Designing a minibinder for a bacterial resolvase HTH domain-containing protein

Target, a bacterial resolvase HTH domain-containing protein: MTPQEAKTILDFLADGVNPETGEVLSGQNLYNQPRIIRALFLASSALEVRTRKEMKKKGLPANAGKPWSEEEDNRLLAAYDGGLPIPELAEAHGRTRSAISSRLVKFGRLEEDAAVSRRA

Starting binder: NNLSKKEMMFIIRMYIKFLDKLLKDKDLPKEFKKLAKALKVILEVMYEDMKDPDDKEFEKEYRAFFKAMRELIEFLRELIKEDKKKKKQ

Here is the predicted structure of the unmutated complex.
């Protein structure tokens, strides 16, 4: 079970929903106690915060692995042709420096050797 | 007095062992198994985060998380107790 799956189960219970069947848990007093609902919410929120911290520790930018649109390609090429360095392009696009370099190579703005050198 | 961080970490391991034993019970309803599995994942994440002395944000928060997890473990015990009463009637 993943942390996200665990969070979903707690969120269902906090909403009064059976996580196995999807049925409403109406009329079940054990599930409606304020201290239990508060505990479910705290545990679910803590798990989300820890998951976000783990993503930040791995250094994954927001758009890492997402497909490139024509609009984003045009923004990349315009900014690169305007002199923006690769580290700033990576931040602006929410992508890795390697992804920026690889895309610029695909469009003929960089040579493959230059892209390898800038990753160091 | 308040439990130390080391005492809380020991109790978390005991909760994980309790949940592992519970998950071997063939008669446990599927919804309780899902809750037990979810609680185990959260306890494992908490335990690993409590081992990190440099996580200053979690150092401020883990006591509240521990109290919440204790409440949810007792809640699971109550659910099982009530379910067993229904089955024996």
């Amino acid at each position: 079970m993943t942390p996200q799956e665990a969070k979903t189960i707690l969120d269902f219970l906090a909403d009064g929903v059976n996580p196995e069947t999807g049925e409403v848990l109406s009329g079940q007093n054990l599930y409606n106690q304020p201290r239990i609902i508060r505990a479910l919410f705290l545990a679910s929120s803590a798990l989300e915060v820890r998951t976000r911290k783990e993503m930040k520790k791995k250094g994954l930018p927001a758009n890492a692995g997402k497909p490139w649109s024509e609009e984003e390609d045009n923004r990349l090429l315009a900014a690169y042709d305007g002199g923006l360095p690769i580290p700033e392009l990576a931040e602006a696009h929410g992508r890795t420096r390697s992804a920026i370099s690889s895309r610029l190579v695909k469009f003929g703005r960089l040579e493959e050797d230059a892209a390898v050198s800038r990753r160091a | 007095n308040n439990l130390s961080k080391k005492e809380m970490m020991f109790i978390i391991r005991m909760y994980i062992k309790f949940l592992d034993k519970l998950l071997k019970d063939k008669d446990l309803p599927k919804e309780f198994k899902k809750l037990a599995k979810a609680l185990k994942v959260i306890l494992e994440v908490m335990y690993e985060d409590m081992k990190d002395p440099d996580d200053k944000e979690f150092e401020k928060e883990y006591r509240a998380f521990f109290k919440a997890m204790r409440e949810l473990i007792e809640f699971l015990r109550e659910l099982i107790k009530e379910d067993k009463k229904k089955k024996k009637q």

All structures and binding outcomes here are computed from models of the complex, not measured.

Do alanine in place of the binder's Phe58 and glycine in place of Ala68 strengthen, weaken or preserve binding? They weaken it, by prediction. On binder helix 3, Phe58 rests against target Arg50, and Ala68 against target Ala39 and Leu42. The smaller replacements only graze the target, and glycine may also destabilize the helix. The starting binder remains the parent sequence.

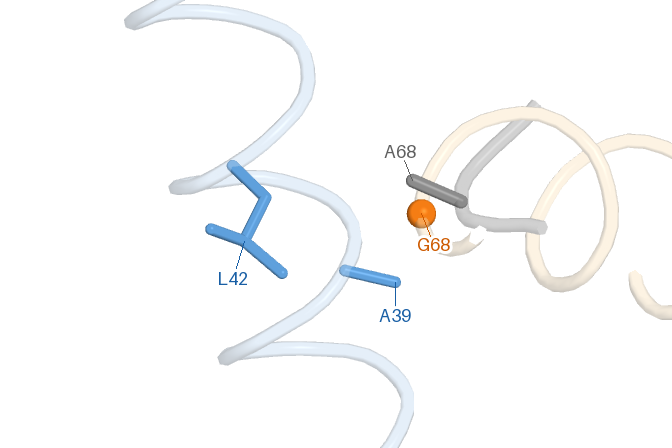
Glycine (orange) in place of Ala68 (gray), with target Ala39 and Leu42 (blue). Each close-up shows one of several predicted models, with close polar atoms joined by dashes; only those that persist from model to model count as bonds in the text.

Is a design with threonine in place of Lys34 and glutamate in place of Lys81 a tighter or looser binder than the parent sequence? Tighter, as modelled. On helix 2, Thr34 trades lysine's salt bridge with target Glu20 for a hydrogen bond and meets target Ile9, which may suit its short, partly nonpolar side chain. Position 81 has no lasting target contact but could contribute indirectly. Both substitutions carry forward.

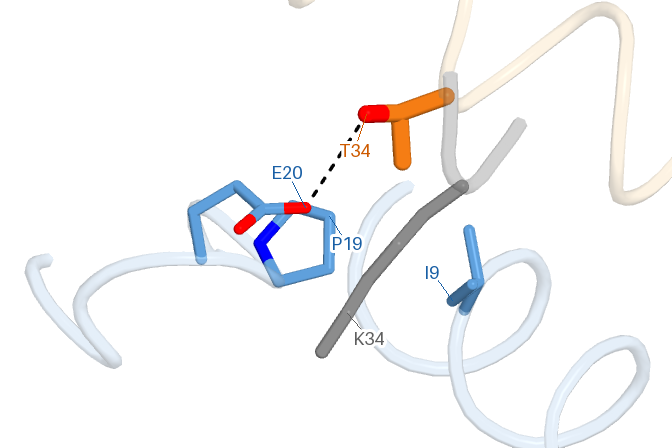
Threonine in place of Lys34, with target Ile9, Pro19 and Glu20.

Do arginine in place of Lys30 and tyrosine in place of Phe75 reduce the binder's hold? Yes, the predicted hold falls sharply, and no reliable complex emerges. Lys30 only brushes target Glu20 beforehand, whereas Phe75 nestles among target Leu30, Tyr31 and Ile36, a hydrophobic patch that may not accept an added hydroxyl. Neither substitution is kept.

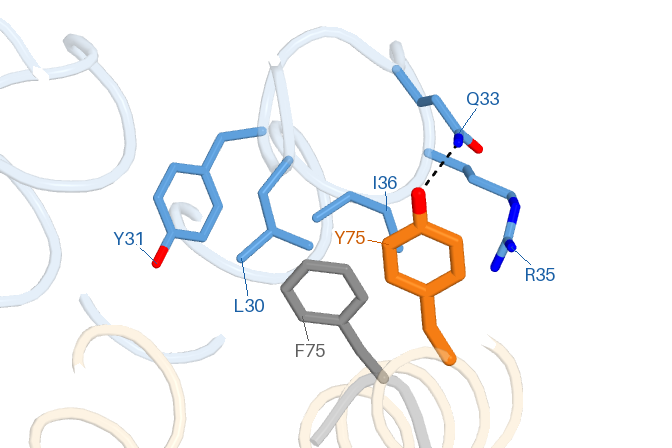
Tyrosine in place of Phe75, with target Leu30, Tyr31 and Ile36.

What do methionine in place of Leu39 and glutamate in place of Asp49 do to binding? They roughly preserve it, by this estimate. Met39 gives up leucine's contact with target Leu10, while the longer acid moves its salt bridge from target Arg50 to Lys53, plausibly an even trade. The parent sequence stays.

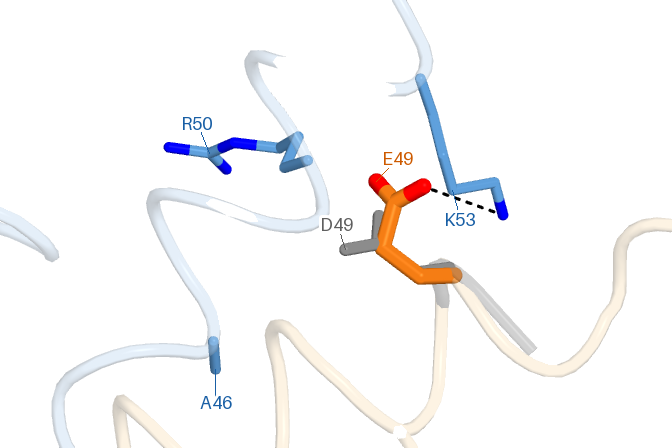
Glutamate in place of Asp49, with target Arg50 and Lys53.

With valine in place of Thr34 and glutamine in place of Val45, is binding tighter or looser? Much looser, by prediction. Val34 keeps touching target Ile9 but has no hydroxyl to offer target Glu20. Polar Gln45 loses valine's packing against target Leu47 and Arg50, possibly the greater cost. Both are dropped.

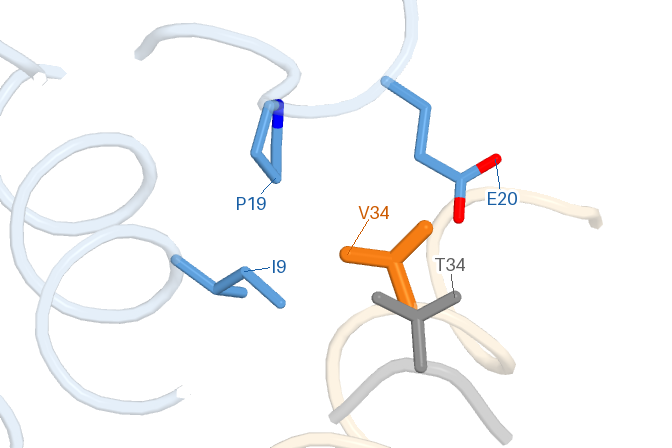
Valine in place of Thr34, with target Ile9, Pro19 and Glu20.

Is the hold reduced by tyrosine in place of Leu35 and tryptophan in place of Glu71? Yes, greatly, in a prediction that leaves the binder's placement uncertain. In the parent sequence, Leu35 touches target Tyr31 and Glu71 pairs with target Arg35. Crowding by the rings or loss of the charge could be responsible. Neither is retained.

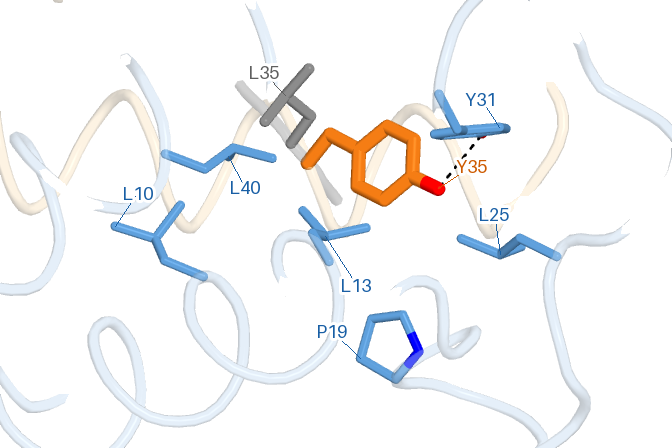
Tyrosine in place of Leu35, with target Leu10, Leu13 and Tyr31.

Do tyrosine in place of Glu31 and glutamate in place of Asp55 strengthen, weaken or preserve binding? They weaken it greatly, by this estimate. Binder Glu31 hardly reaches the target, while the tyrosine lies against target Leu13, Asn18, Pro19, Leu25 and Tyr31. In the binder's loop, Glu55 gains a salt bridge to target Lys56. These added contacts do not explain the result, and the design is set aside.

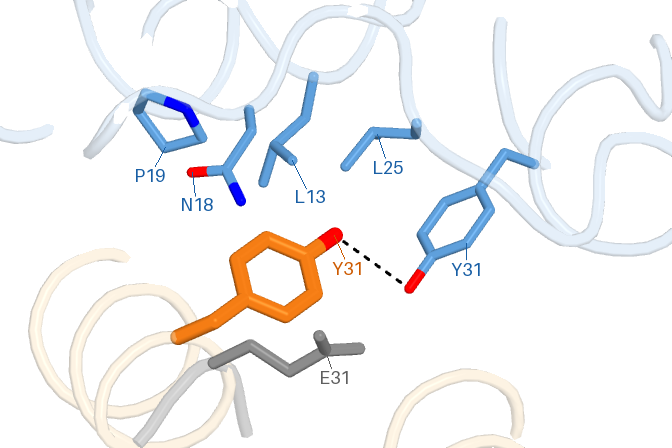
Tyrosine in place of binder Glu31, with target Leu13, Pro19 and Tyr31.

Do arginine in place of Glu61 and glutamine in place of Glu71 make a tighter or looser binder? Far looser, as computed, with no dependable structure. The original helix 3 glutamates pair with target Arg52 and Arg35, respectively, so reversing one charge and erasing the other probably spoils the electrostatic match. Both glutamates stay.

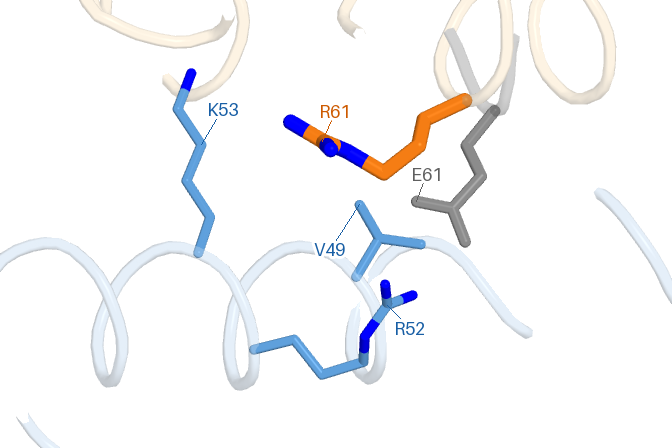
Arginine in place of Glu61, overlaid on the parent's pose, with target Val49, Arg52 and Lys53.

Do leucine in place of Val41 and tryptophan in place of Glu61 lessen the hold? Yes, the expected hold drops steeply, and the new contacts cannot be trusted. Val41 fits against target Met1, Pro3 and Ala6, where leucine may be too large, and tryptophan cannot reproduce the salt bridge to target Arg52. The parent sequence stands.

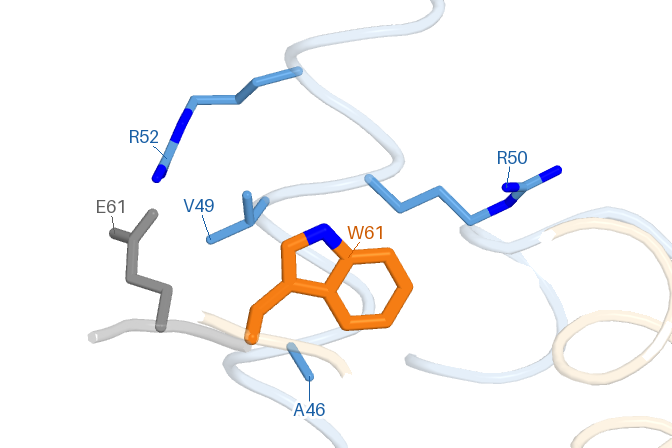
Tryptophan in place of Glu61, with target Val49, Arg50 and Arg52.

How does binding respond to lysine in place of Ala38 and lysine in place of Glu57? It weakens severely in the prediction, which finds no convincing arrangement. Ala38 sits against target Ala6, Ile9 and Leu10, probably leaving no room for a long, charged side chain. Glu57 pairs with target Lys56, which lysine would likely repel. Both substitutions are discarded.

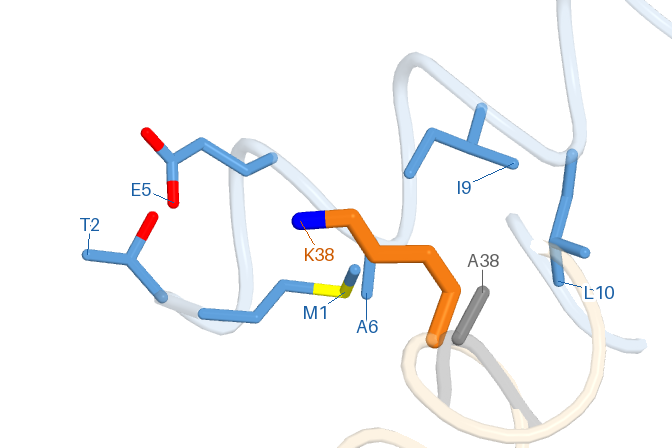
Lysine in place of Ala38, overlaid on the parent's pose, with target Ala6, Ile9 and Leu10.

Is the design with aspartate in place of Tyr62 and valine in place of Ala68 tighter or looser? Looser, as modelled. Position 62 exchanges a hydrogen bond to target Lys53 for a salt bridge with target Arg50, and Val68 adds target Ala43 to alanine's contacts. Helix 2 contacts also shift, but no clear cause stands out. Neither substitution is kept.

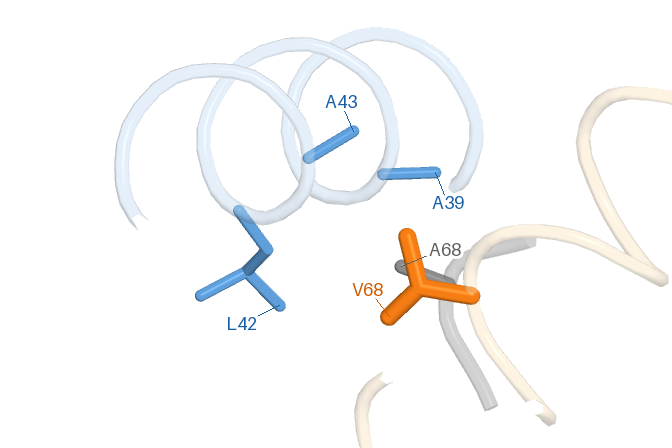
Valine in place of Ala68, with target Ala39, Leu42 and Ala43.

Do valine in place of Ile42 and arginine in place of Glu82 reduce the hold? No, the predicted hold becomes firmer. Ile42 touches target Ala6, whereas the smaller valine settles against target Ala43 and Leu47. Arg82 reaches target Leu30, where glutamate has no stable contact. Either could improve the fit, and both join the parent sequence.

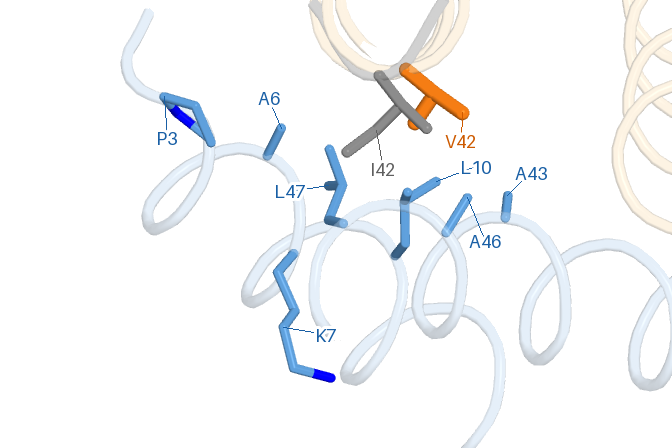
Valine in place of Ile42, with target Ala6, Ala43 and Leu47.

Do proline in place of Lys37 and glutamine in place of Glu78 strengthen, weaken or preserve binding? They roughly preserve it, by this estimate. Proline, though usually awkward in a helix, keeps the contact with target Met1. Position 78 loses its salt bridge to target Arg35, and binder Thr34 its hydrogen bond to target Glu20, suggesting neither link is essential. The parent sequence is unchanged.

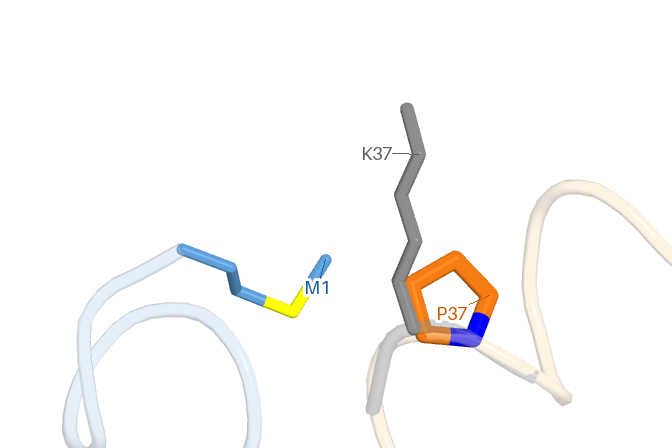
Proline in place of Lys37, with target Met1.

With glutamate in place of Lys37 and tyrosine in place of Phe65, is binding tighter or looser? Tighter, by prediction. Glu37 still touches target Met1, and Tyr65 keeps the ring against target Leu42, Ser45 and Ala46 while releasing Val49. Binder Asp49 and Asp55 now meet that valine, and Asp55 switches from target Lys53 to Arg52, a rearrangement that may explain the gain. Both substitutions carry forward.

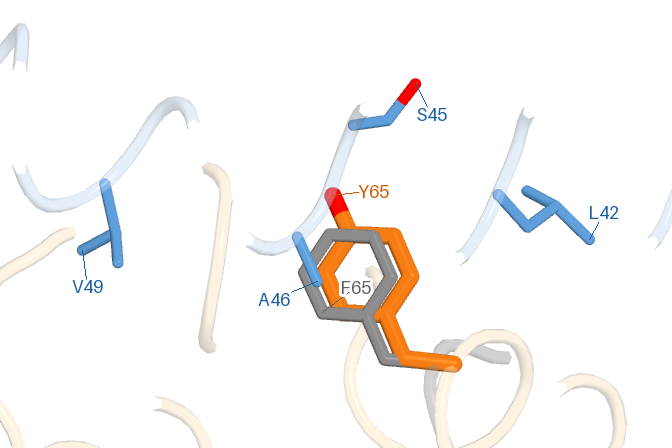
Tyrosine in place of Phe65, with target Leu42, Ser45, Ala46 and Val49.

Is the hold reduced by leucine in place of Met46 and phenylalanine in place of Tyr65? Yes, the computed hold is reduced. Leu46 loses methionine's faint touch on target Ala46. Phe65 regains target Val49 as binder Asp49 and Asp55 lose it. This reversal supports a preference for tyrosine, though Leu46 may share the blame. Both are dropped.

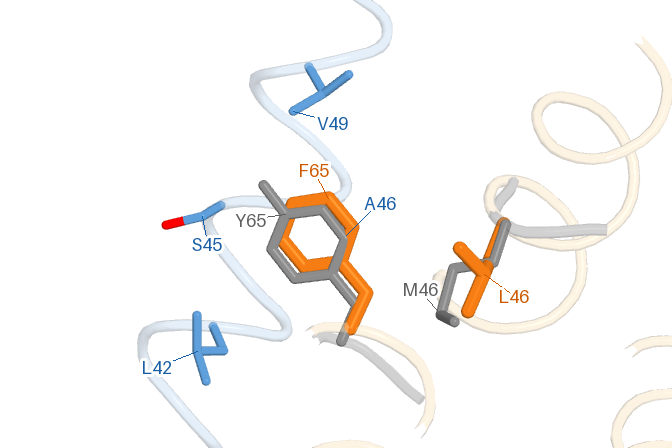
Phenylalanine in place of Tyr65 and leucine in place of Met46, with target Leu42, Ser45, Ala46 and Val49.

What do glutamine in place of Asp54 and tryptophan in place of Glu71 do to binding? They weaken it, by this estimate. Loop position 54 loses only glancing contacts with target Lys53 and Lys56. Trp71 leans on target Arg35 without glutamate's salt bridge, the likelier cost, since every design replacing Glu71 fares worse. Neither is kept.

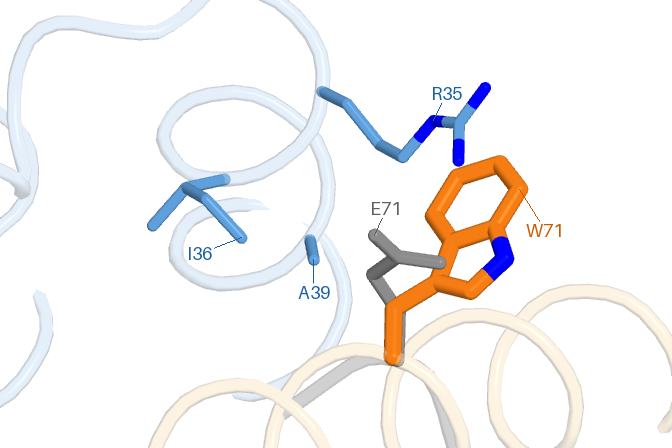
Tryptophan in place of Glu71, with target Arg35, Ile36 and Ala39.

The best design carries Thr34, Glu37, Val42, Tyr65, Glu81 and Arg82, and is predicted to bind far better than the start: NNLSKKEMMFIIRMYIKFLDKLLKDKDLPKEFKTLAEALKVVLEVMYEDMKDPDDKEFEKEYRAYFKAMRELIEFLRELIERDKKKKKQ

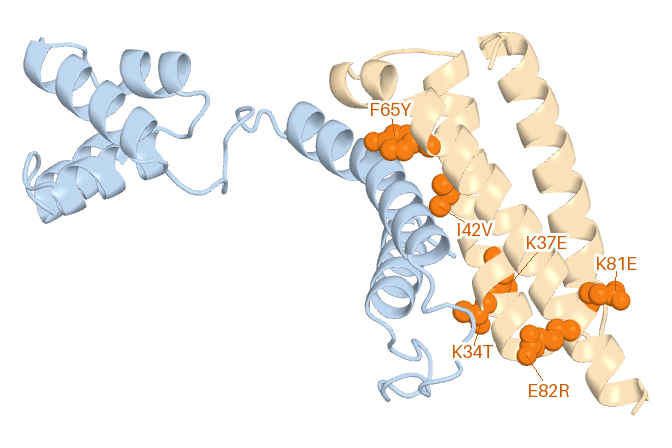
The final complex, with the target pale blue, the binder pale orange and side chains that differ from the start as orange spheres.

Because substitutions come in pairs, preferences at single positions are inferences. On binder helix 2, the predictions favor compact side chains: Thr34, Ala38 and Val41 against the target's N-terminal region, and Val42 and Val45 against target Leu47. On helix 3, they favor Tyr65 beside target Ser45, small Ala68 against target Ala39 and Leu42, and nonpolar Phe75 on the patch around target Leu30, which binder Arg82 also reaches.

Around this core, the predictions favor acids facing the target's basic residues, notably binder Glu71 at target Arg35 and binder positions 49, 55, 57 and 61 near the target's Arg50 to Lys56 stretch. They argue against positive charges facing that stretch, extra bulk at binder positions 35, 38 and 41, and polar groups at binder positions 45 and 75.